Interviewer: What is the target, and where is the site?

Designer: It is a bacterial acylphosphatase, an enzyme that hydrolyses acyl phosphates. The site lies along helices and neighbouring loops. All structures and binding outcomes here are computed, not measured.

Interviewer: The target sequence is: MTERQRRYFLVAGRVQGVGFRYFTRATACELGLGGFVRNRPDGLVEIEVEGEVVAMGEFEKAVRKGPPGARVETFTTEPRPLAASSPREFTIAV

The binder, a nanobody, starts as: QVQLVESGGGLVQAEGSLRLSCLVSGDISSIYGMGWYRQAPGKQREFVARIIALGYIDYADSVRGRFTISKDNSKKTLYLQMGSLQPEDTAVYYCRLRDRDEYWGQGTQVTVSS

Computed backbone of the complex, before any changes:
């Protein structure tokens, strides 16, 4: 049985308007993870993502690097309780 | 329909090189990821290398520094340049493409002799 986790990420830097949310969704879909990514009014990007632990590690590595147009300056993470039902999709939230 | 056709496999001596190609055909609206996976006899299919949208590249630790993934969008072709091949790299190599759906090729055999 494969271990699962859910995590919250808060990302600062040149991360809005540079394809970061699209990159995040593509990465989650590639790795079979569910959750969401959202731009915050204060210029940060927040992510909540859930899935198999190995895939979650690969996701974090990719997001810390970011796409070529982004520059991740600070990156914080914290655990979250698993959702009542496993999310089937990863969405870009408003 | 999306189809993936691998080529470039074969028999090669240890320390040799091969270049695999994966020709992508069909209607593709948006690609989230493309990559290579392999399956040795009696083992589960394992990740080798991938390109995620906007150019993020990742490798399995066992091939990092020896293999290079690349793509040519004009030729709709994904490549895997394999160097310093060892007998442990012997496997069927599969091309994978992820958009909204997941697509796999039929595989190409790579055999590395000692």
């Amino acid at each position: 049985m494969t271990e699962r986790q859910r995590r919250y990420f808060l990302v600062a830097g040149r991360v809005q308007g540079v394809g970061f949310r699209y990159f995040t969704r593509a990465t989650a879909c590639e790795l079979g993870l569910g959750g969401f990514v959202r731009n915050r009014p204060d210029g940060l990007v927040e992510i909540e993502v859930e899935g198999e632990v190995v895939a979650m590690g690969e996701f974090e590595k990719a997001v810390r690097k970011g796409p070529p147009g982004a520059r991740v300056e600070t990156f914080t993470t914290e655990p979250r309780p698993l959702a009542a039902s496993s999310p089937r999709e990863f969405t870009i939230a408003v | 329909q999306v189809q993936l056709v691998e080529s470039g496999g074969g028999l090669v001596q240890a320390e040799g090189s091969l270049r695999l190609s994966c020709l992508v055909s069909g209607d593709i609206s948006s690609i989230y990821g493309m990559g290579w996976y392999r399956q040795a006899p009696g083992k589960q299919r394992e990740f080798v290398a991938r390109i995620i949208a906007l150019g993020y590249i990742d490798y399995a630790d066992s091939v990092r520094g020896r293999f290079t993934i690349s793509k040519d969008n004009s030729k709709k072709t994904l490549y895997l340049q394999m160097g310093s091949l060892q007998p442990e790299d012997t496997a069927v190599y599969y091309c994978r493409l992820r958009d909204r759906d997941e697509y796999w090729g039929q595989g190409t055999q790579v055999t590395v002799s000692s």

How are mutants compared?

Designer: Each edits the best binder so far, called the reference, and is judged against it. Numbering is sequential, not by antibody convention.

Interviewer: How does binding shift with isoleucine in place of Ser30, proline in place of Ala53 and tryptophan in place of Tyr56?

Designer: The prediction shifts downward. These edits sit in the binding loops CDR1 and CDR2, but neither design has a reliable placement on the target, so contacts cannot explain it.

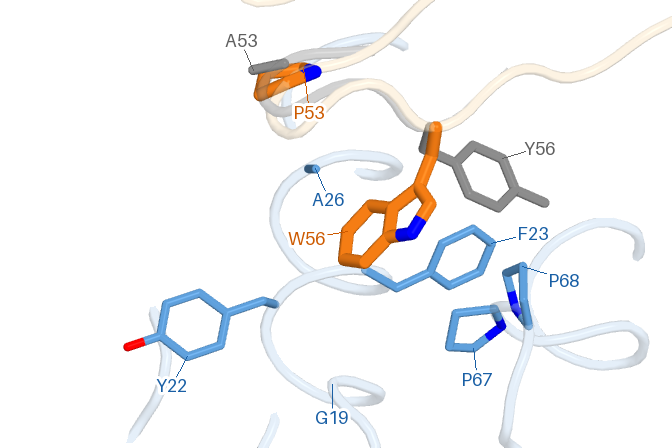
Tryptophan in place of Tyr56 and proline in place of Ala53 near target Tyr22 and Phe23, with old side chains gray, new ones orange and target residues blue. In every panel, a dashed line is a polar contact in that particular model; the text goes by what most predictions agree on, which may be fewer bonds.

Interviewer: Do leucine in place of Tyr32 and methionine in place of Leu54 give better affinity?

Designer: No, poorer predicted affinity. These hydrophobic replacements in CDR1 and CDR2 leave the binder's position uncertain.

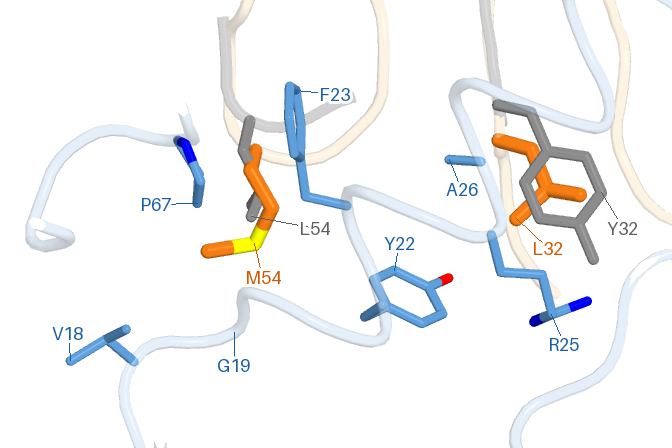
Leucine in place of Tyr32 and methionine in place of Leu54, with target Tyr22, Phe23 and Arg25.

Interviewer: Do lysine in place of Tyr32 and phenylalanine in place of Tyr56 reduce binding?

Designer: Yes, they reduce predicted binding. CDR1 gains a charge and CDR2 loses a hydroxyl, with no dependable contacts to interpret.

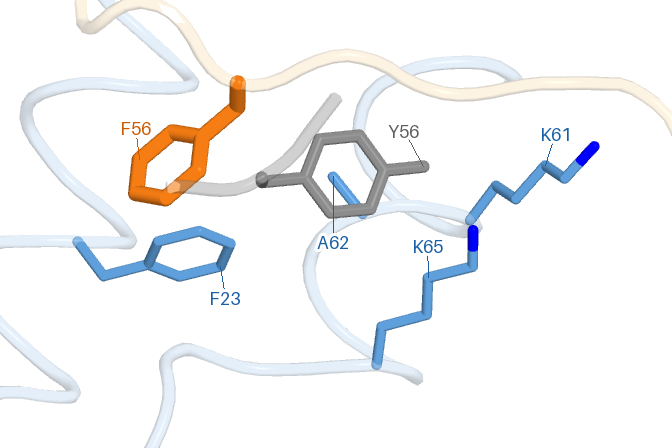
Phenylalanine in place of Tyr56, with target Phe23 and Lys65.

Interviewer: Do isoleucine in place of Ala53, arginine in place of Tyr56 and serine in place of Arg96 strengthen the hold?

Designer: No, modelled binding gets weaker. A positive charge leaves CDR3 and another appears in CDR2, but the interface remains unresolved.

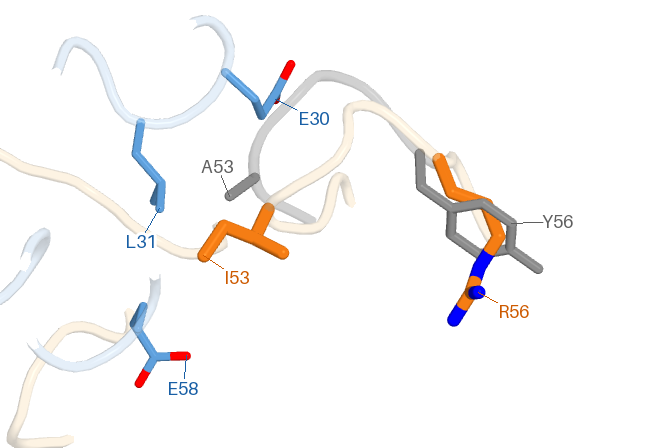
Isoleucine in place of Ala53 and arginine in place of Tyr56, with target Glu30 and Glu58.

Interviewer: Which way does binding move with leucine in place of Ile52, glycine in place of Ala53 and phenylalanine in place of Glu102?

Designer: Downward, in the prediction. The complex is too uncertain to show what these CDR2 and CDR3 edits do.

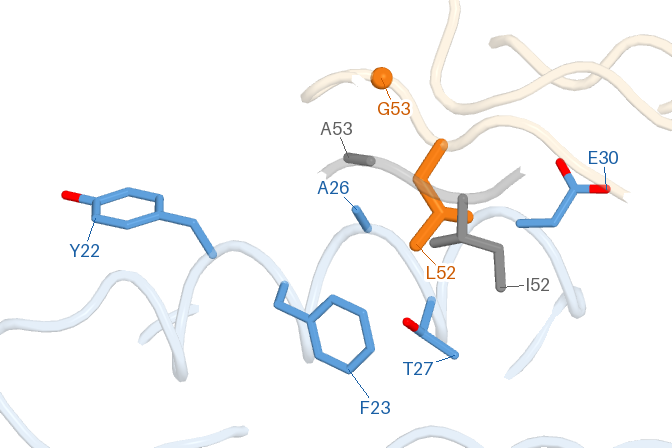
Leucine in place of Ile52 and glycine in place of Ala53, with target Phe23 and Ala26.

Interviewer: Is affinity better with threonine in place of Ile31, tryptophan in place of Tyr56 and valine in place of Arg98?

Designer: No, computed affinity is poorer. All three loops change without yielding a trustworthy interface, and the start remains the reference.

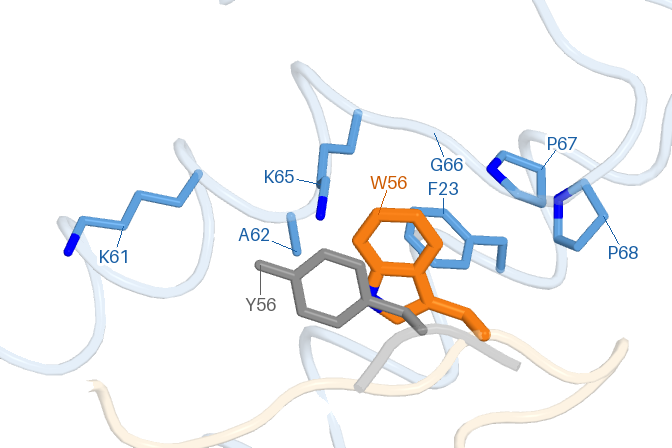
Tryptophan in place of Tyr56, with target Phe23, Lys65 and Pro67.

Interviewer: Do glutamate in place of Ala53 and glycine in place of Leu54 reduce binding?

Designer: No, predicted binding increases, and both CDR2 edits carry forward. The binder now has a credible placement, with its Glu53 forming a salt bridge to target Arg25 on a helix. Gly54 makes no lasting contact but may help the loop fit. Their contributions cannot be separated.

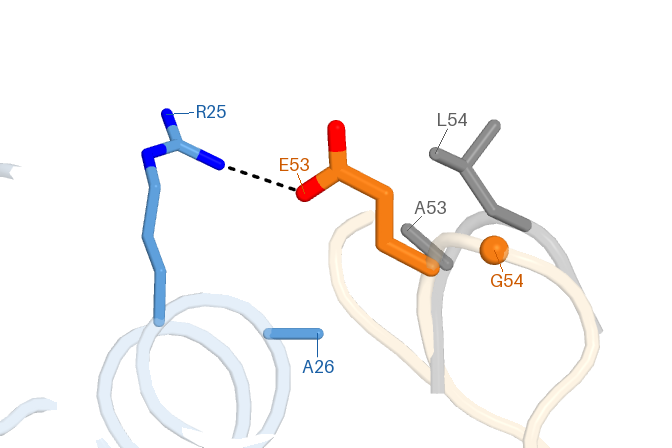
Glutamate in place of Ala53 and glycine in place of Leu54, with target Arg25 and Ala26.

Interviewer: Do leucine in place of Tyr32, threonine in place of Tyr56 and serine in place of Arg100 strengthen binding?

Designer: No, predicted binding gets far weaker, and the placement becomes unreliable. In the reference, Tyr32 rests against target Cys29 and Glu30, and Tyr56 against target Phe23, Pro67 and Pro68, while Arg100 has no regular partner. Losing one or both rings plausibly matters.

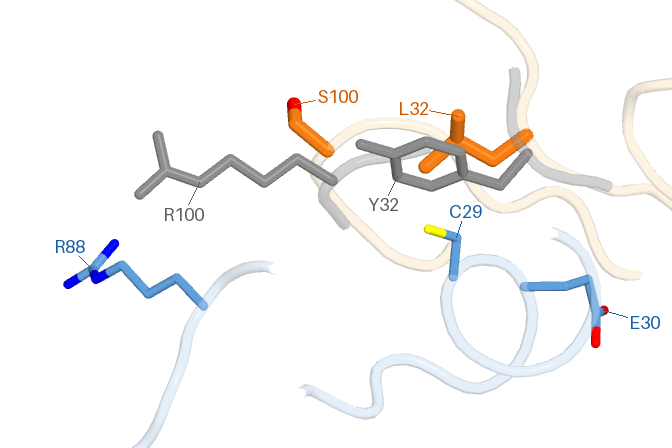
Leucine in place of Tyr32 and serine in place of Arg100, with target Cys29, Glu30 and Arg88.

Interviewer: On this reference, how does binding shift with lysine in place of Tyr32 and phenylalanine in place of Tyr56?

Designer: The prediction shifts upward, and both stay. Phe56 still meets target Phe23 and Pro67, a nonpolar patch suited to a bare ring. Lys32 touches target Cys29 but approaches the like charge of target Arg25, so contacts do not fully explain the gain. This pair hurt the starting design, suggesting that its value depends on an established interface.

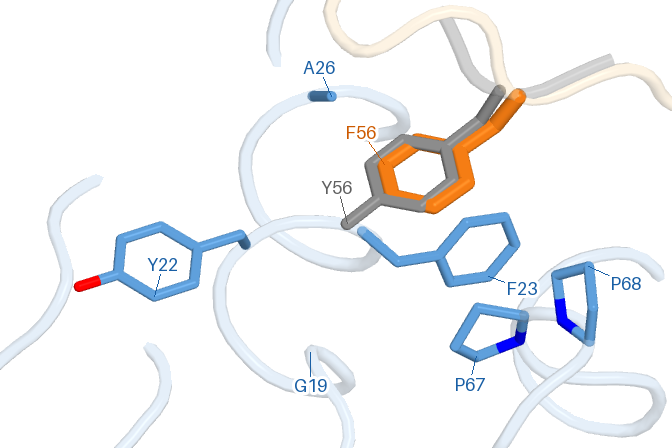
Phenylalanine in place of Tyr56, with target Tyr22, Phe23 and Pro67.

Interviewer: Does affinity improve with serine in place of each of Arg50, Tyr59 and Arg96, plus leucine in place of Phe56?

Designer: No, expected affinity is far poorer, with no dependable placement. In the reference, Arg50 in CDR2 forms salt bridges with target Glu30 and Glu58, and Arg96 pairs with that same Glu30. Removing both charges and the Phe56 ring probably strips away anchors. Tyr59 bonds to target Lys65 through its backbone, so its side chain's role is unclear.

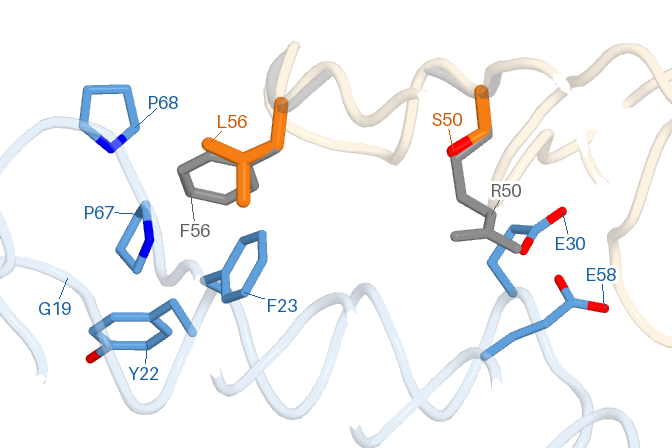
Serine in place of Arg50 and leucine in place of Phe56, with target Phe23, Glu30 and Glu58.

Interviewer: Do glycine in place of Glu53 and asparagine in place of Asp58 reduce binding?

Designer: Yes, modelled binding falls sharply. These CDR2 positions lose their salt bridges to target Arg25 and Lys65, respectively. Gly53 only grazes target Ala26, Asn58 only brushes target Phe23 and Ala62, and binder Tyr59 loses its backbone hydrogen bond. Lost charge pairing is the likely cause.

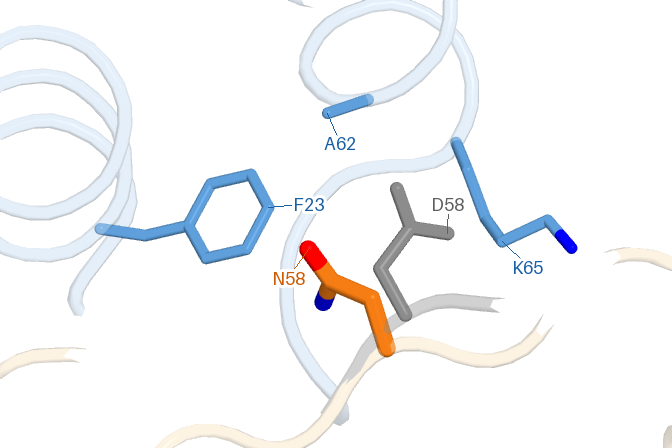
Asparagine in place of Asp58, with target Phe23, Ala62 and Lys65.

Interviewer: Do aspartate in place of Ser30, leucine in place of Ile52 and threonine in place of Asp99 strengthen the hold?

Designer: Yes, predicted binding strengthens, making this the reference. Leu52 nestles against target Phe23, Ala26, Thr27 and Glu30, as isoleucine does, while the other two positions have no consistent contact before or after. Leucine may fit the helix better, but the contacts leave that open.

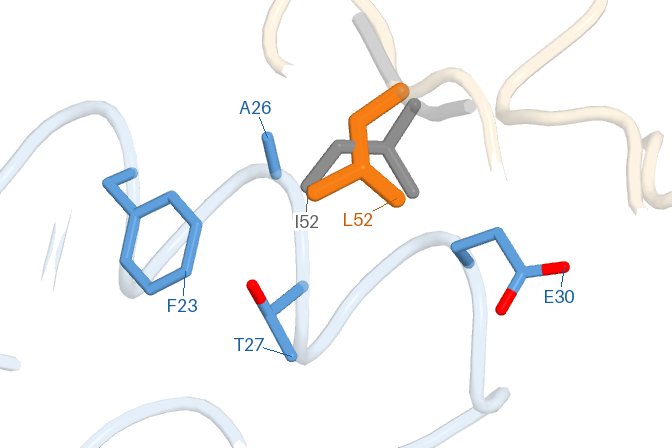
Leucine in place of Ile52, with target Phe23, Ala26, Thr27 and Glu30.

Interviewer: How does binding shift with asparagine in place of Asp58, lysine in place of Arg96, glycine in place of Asp101 and leucine in place of Glu102?

Designer: Upward in the prediction, and all four are kept. Lys96 retains the salt bridge to target Glu30, though not arginine's hydrogen bond to its backbone. Asn58 leans on target Phe23, while binder Asp61 takes over the bridge to target Lys65. That handover, with binder Glu53 intact, may explain why asparagine is tolerated here. Neither Gly101 nor Leu102 steadily touches the target.

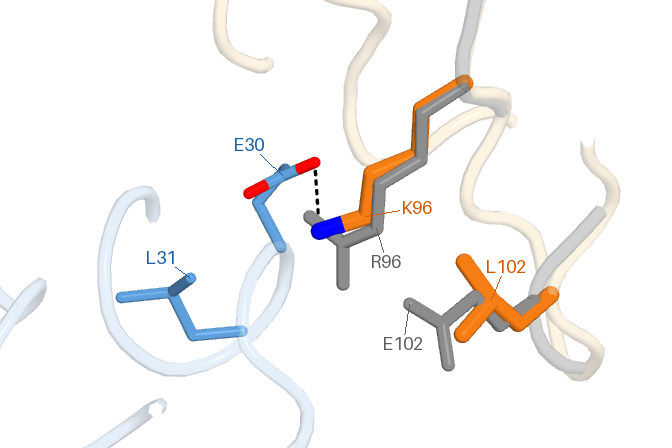
Lysine in place of Arg96 and leucine in place of Glu102, with target Glu30 and Leu31.

Interviewer: Do tyrosine in place of Lys32, isoleucine in place of Leu52 and arginine in place of Lys96 give better affinity?

Designer: No, poorer predicted affinity. Tyr32 keeps the contact with target Cys29, Arg96 regains its bond to the target backbone, and binder Arg50 adds packing against target Glu30. However, Ile52 lacks leucine's contact with target Phe23, which may outweigh those gains.

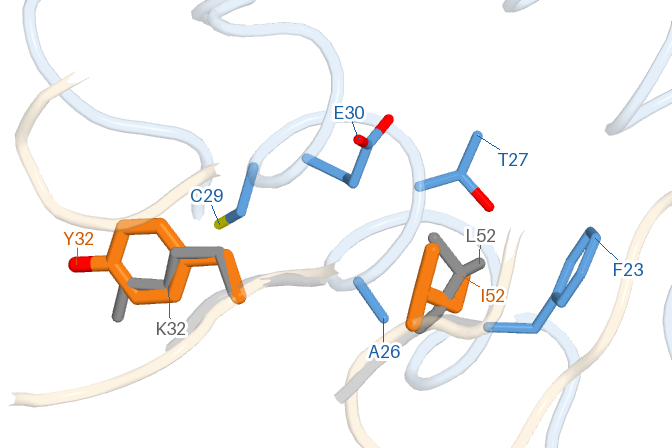
Tyrosine in place of Lys32 and isoleucine in place of Leu52, with target Phe23 and Cys29.

Interviewer: Is binding reduced by glycine in place of Lys32, serine in place of Arg50, tyrosine in place of Phe56 and phenylalanine in place of Asn58?

Designer: Yes, computed binding drops steeply, and the placement is uncertain. Serine cannot replace Arg50's salt bridges, a likely cause, although the other edits could disturb packing at target Cys29 and Phe23.

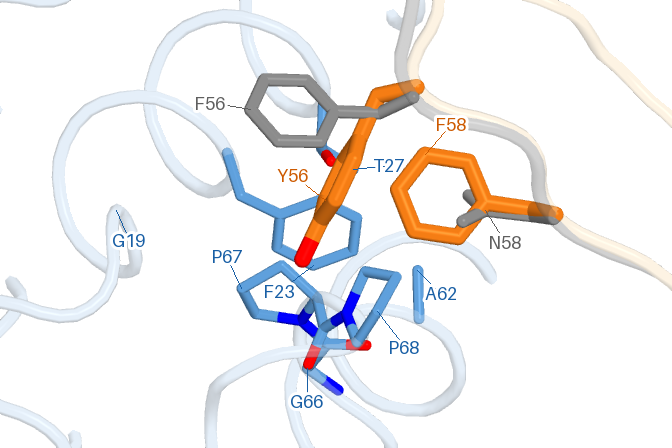
Tyrosine in place of Phe56 and phenylalanine in place of Asn58, with target Phe23 and Pro67.

Interviewer: Do tyrosine in place of Arg50 and valine in place of Tyr59 strengthen binding?

Designer: No, predicted binding gets much weaker, without a reliable complex. Tyrosine offers no positive charge to target Glu30 and Glu58, and valine might disturb the backbone bond to target Lys65.

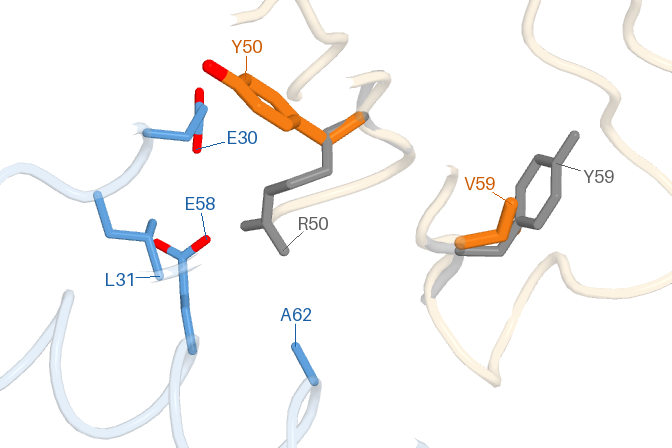
Tyrosine in place of Arg50 and valine in place of Tyr59, with target Glu30 and Glu58.

Interviewer: Which design is best overall?

Designer: The reference carrying Asp30, Lys32, Leu52, Glu53, Gly54, Phe56, Asn58, Lys96, Thr99, Gly101 and Leu102. Its interface is confidently modelled, and its predicted binding is far better than the start's. Its sequence is: QVQLVESGGGLVQAEGSLRLSCLVSGDISDIKGMGWYRQAPGKQREFVARILEGGFINYADSVRGRFTISKDNSKKTLYLQMGSLQPEDTAVYYCKLRTRGLYWGQGTQVTVSS

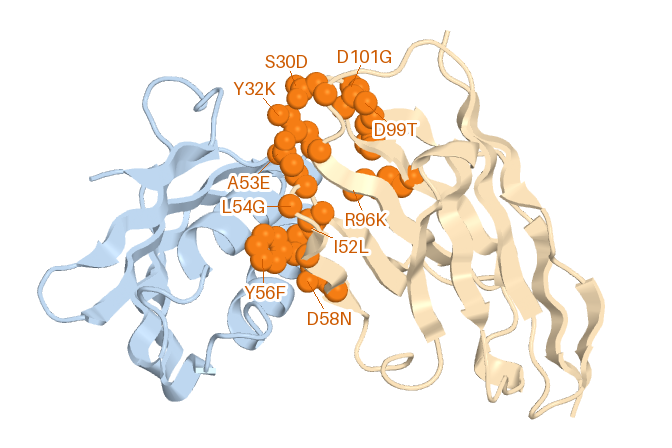
The final complex, with the target pale blue, the binder pale orange and side chains that differ from the start as orange spheres.

Interviewer: What does this target want from a binder?

Designer: The predictions favor nonpolar packing surrounded by matched charges. Binder Leu52 supplies an aliphatic side chain against the helix, and Phe56 an aromatic ring against target Tyr22, Phe23 and Pro67. Positive Arg50 pairs with target Glu30 and Glu58, and Lys96 with that Glu30. Negative Glu53 and Asp61 meet target Arg25 and Lys65, respectively. Binder Tyr37, Tyr59 and Arg98 add hydrogen bonds.

They disfavor removing the charge at binder positions 50 or 53, or the ring at 56. Every mutant doing so fares far worse in prediction, though each carries other edits too.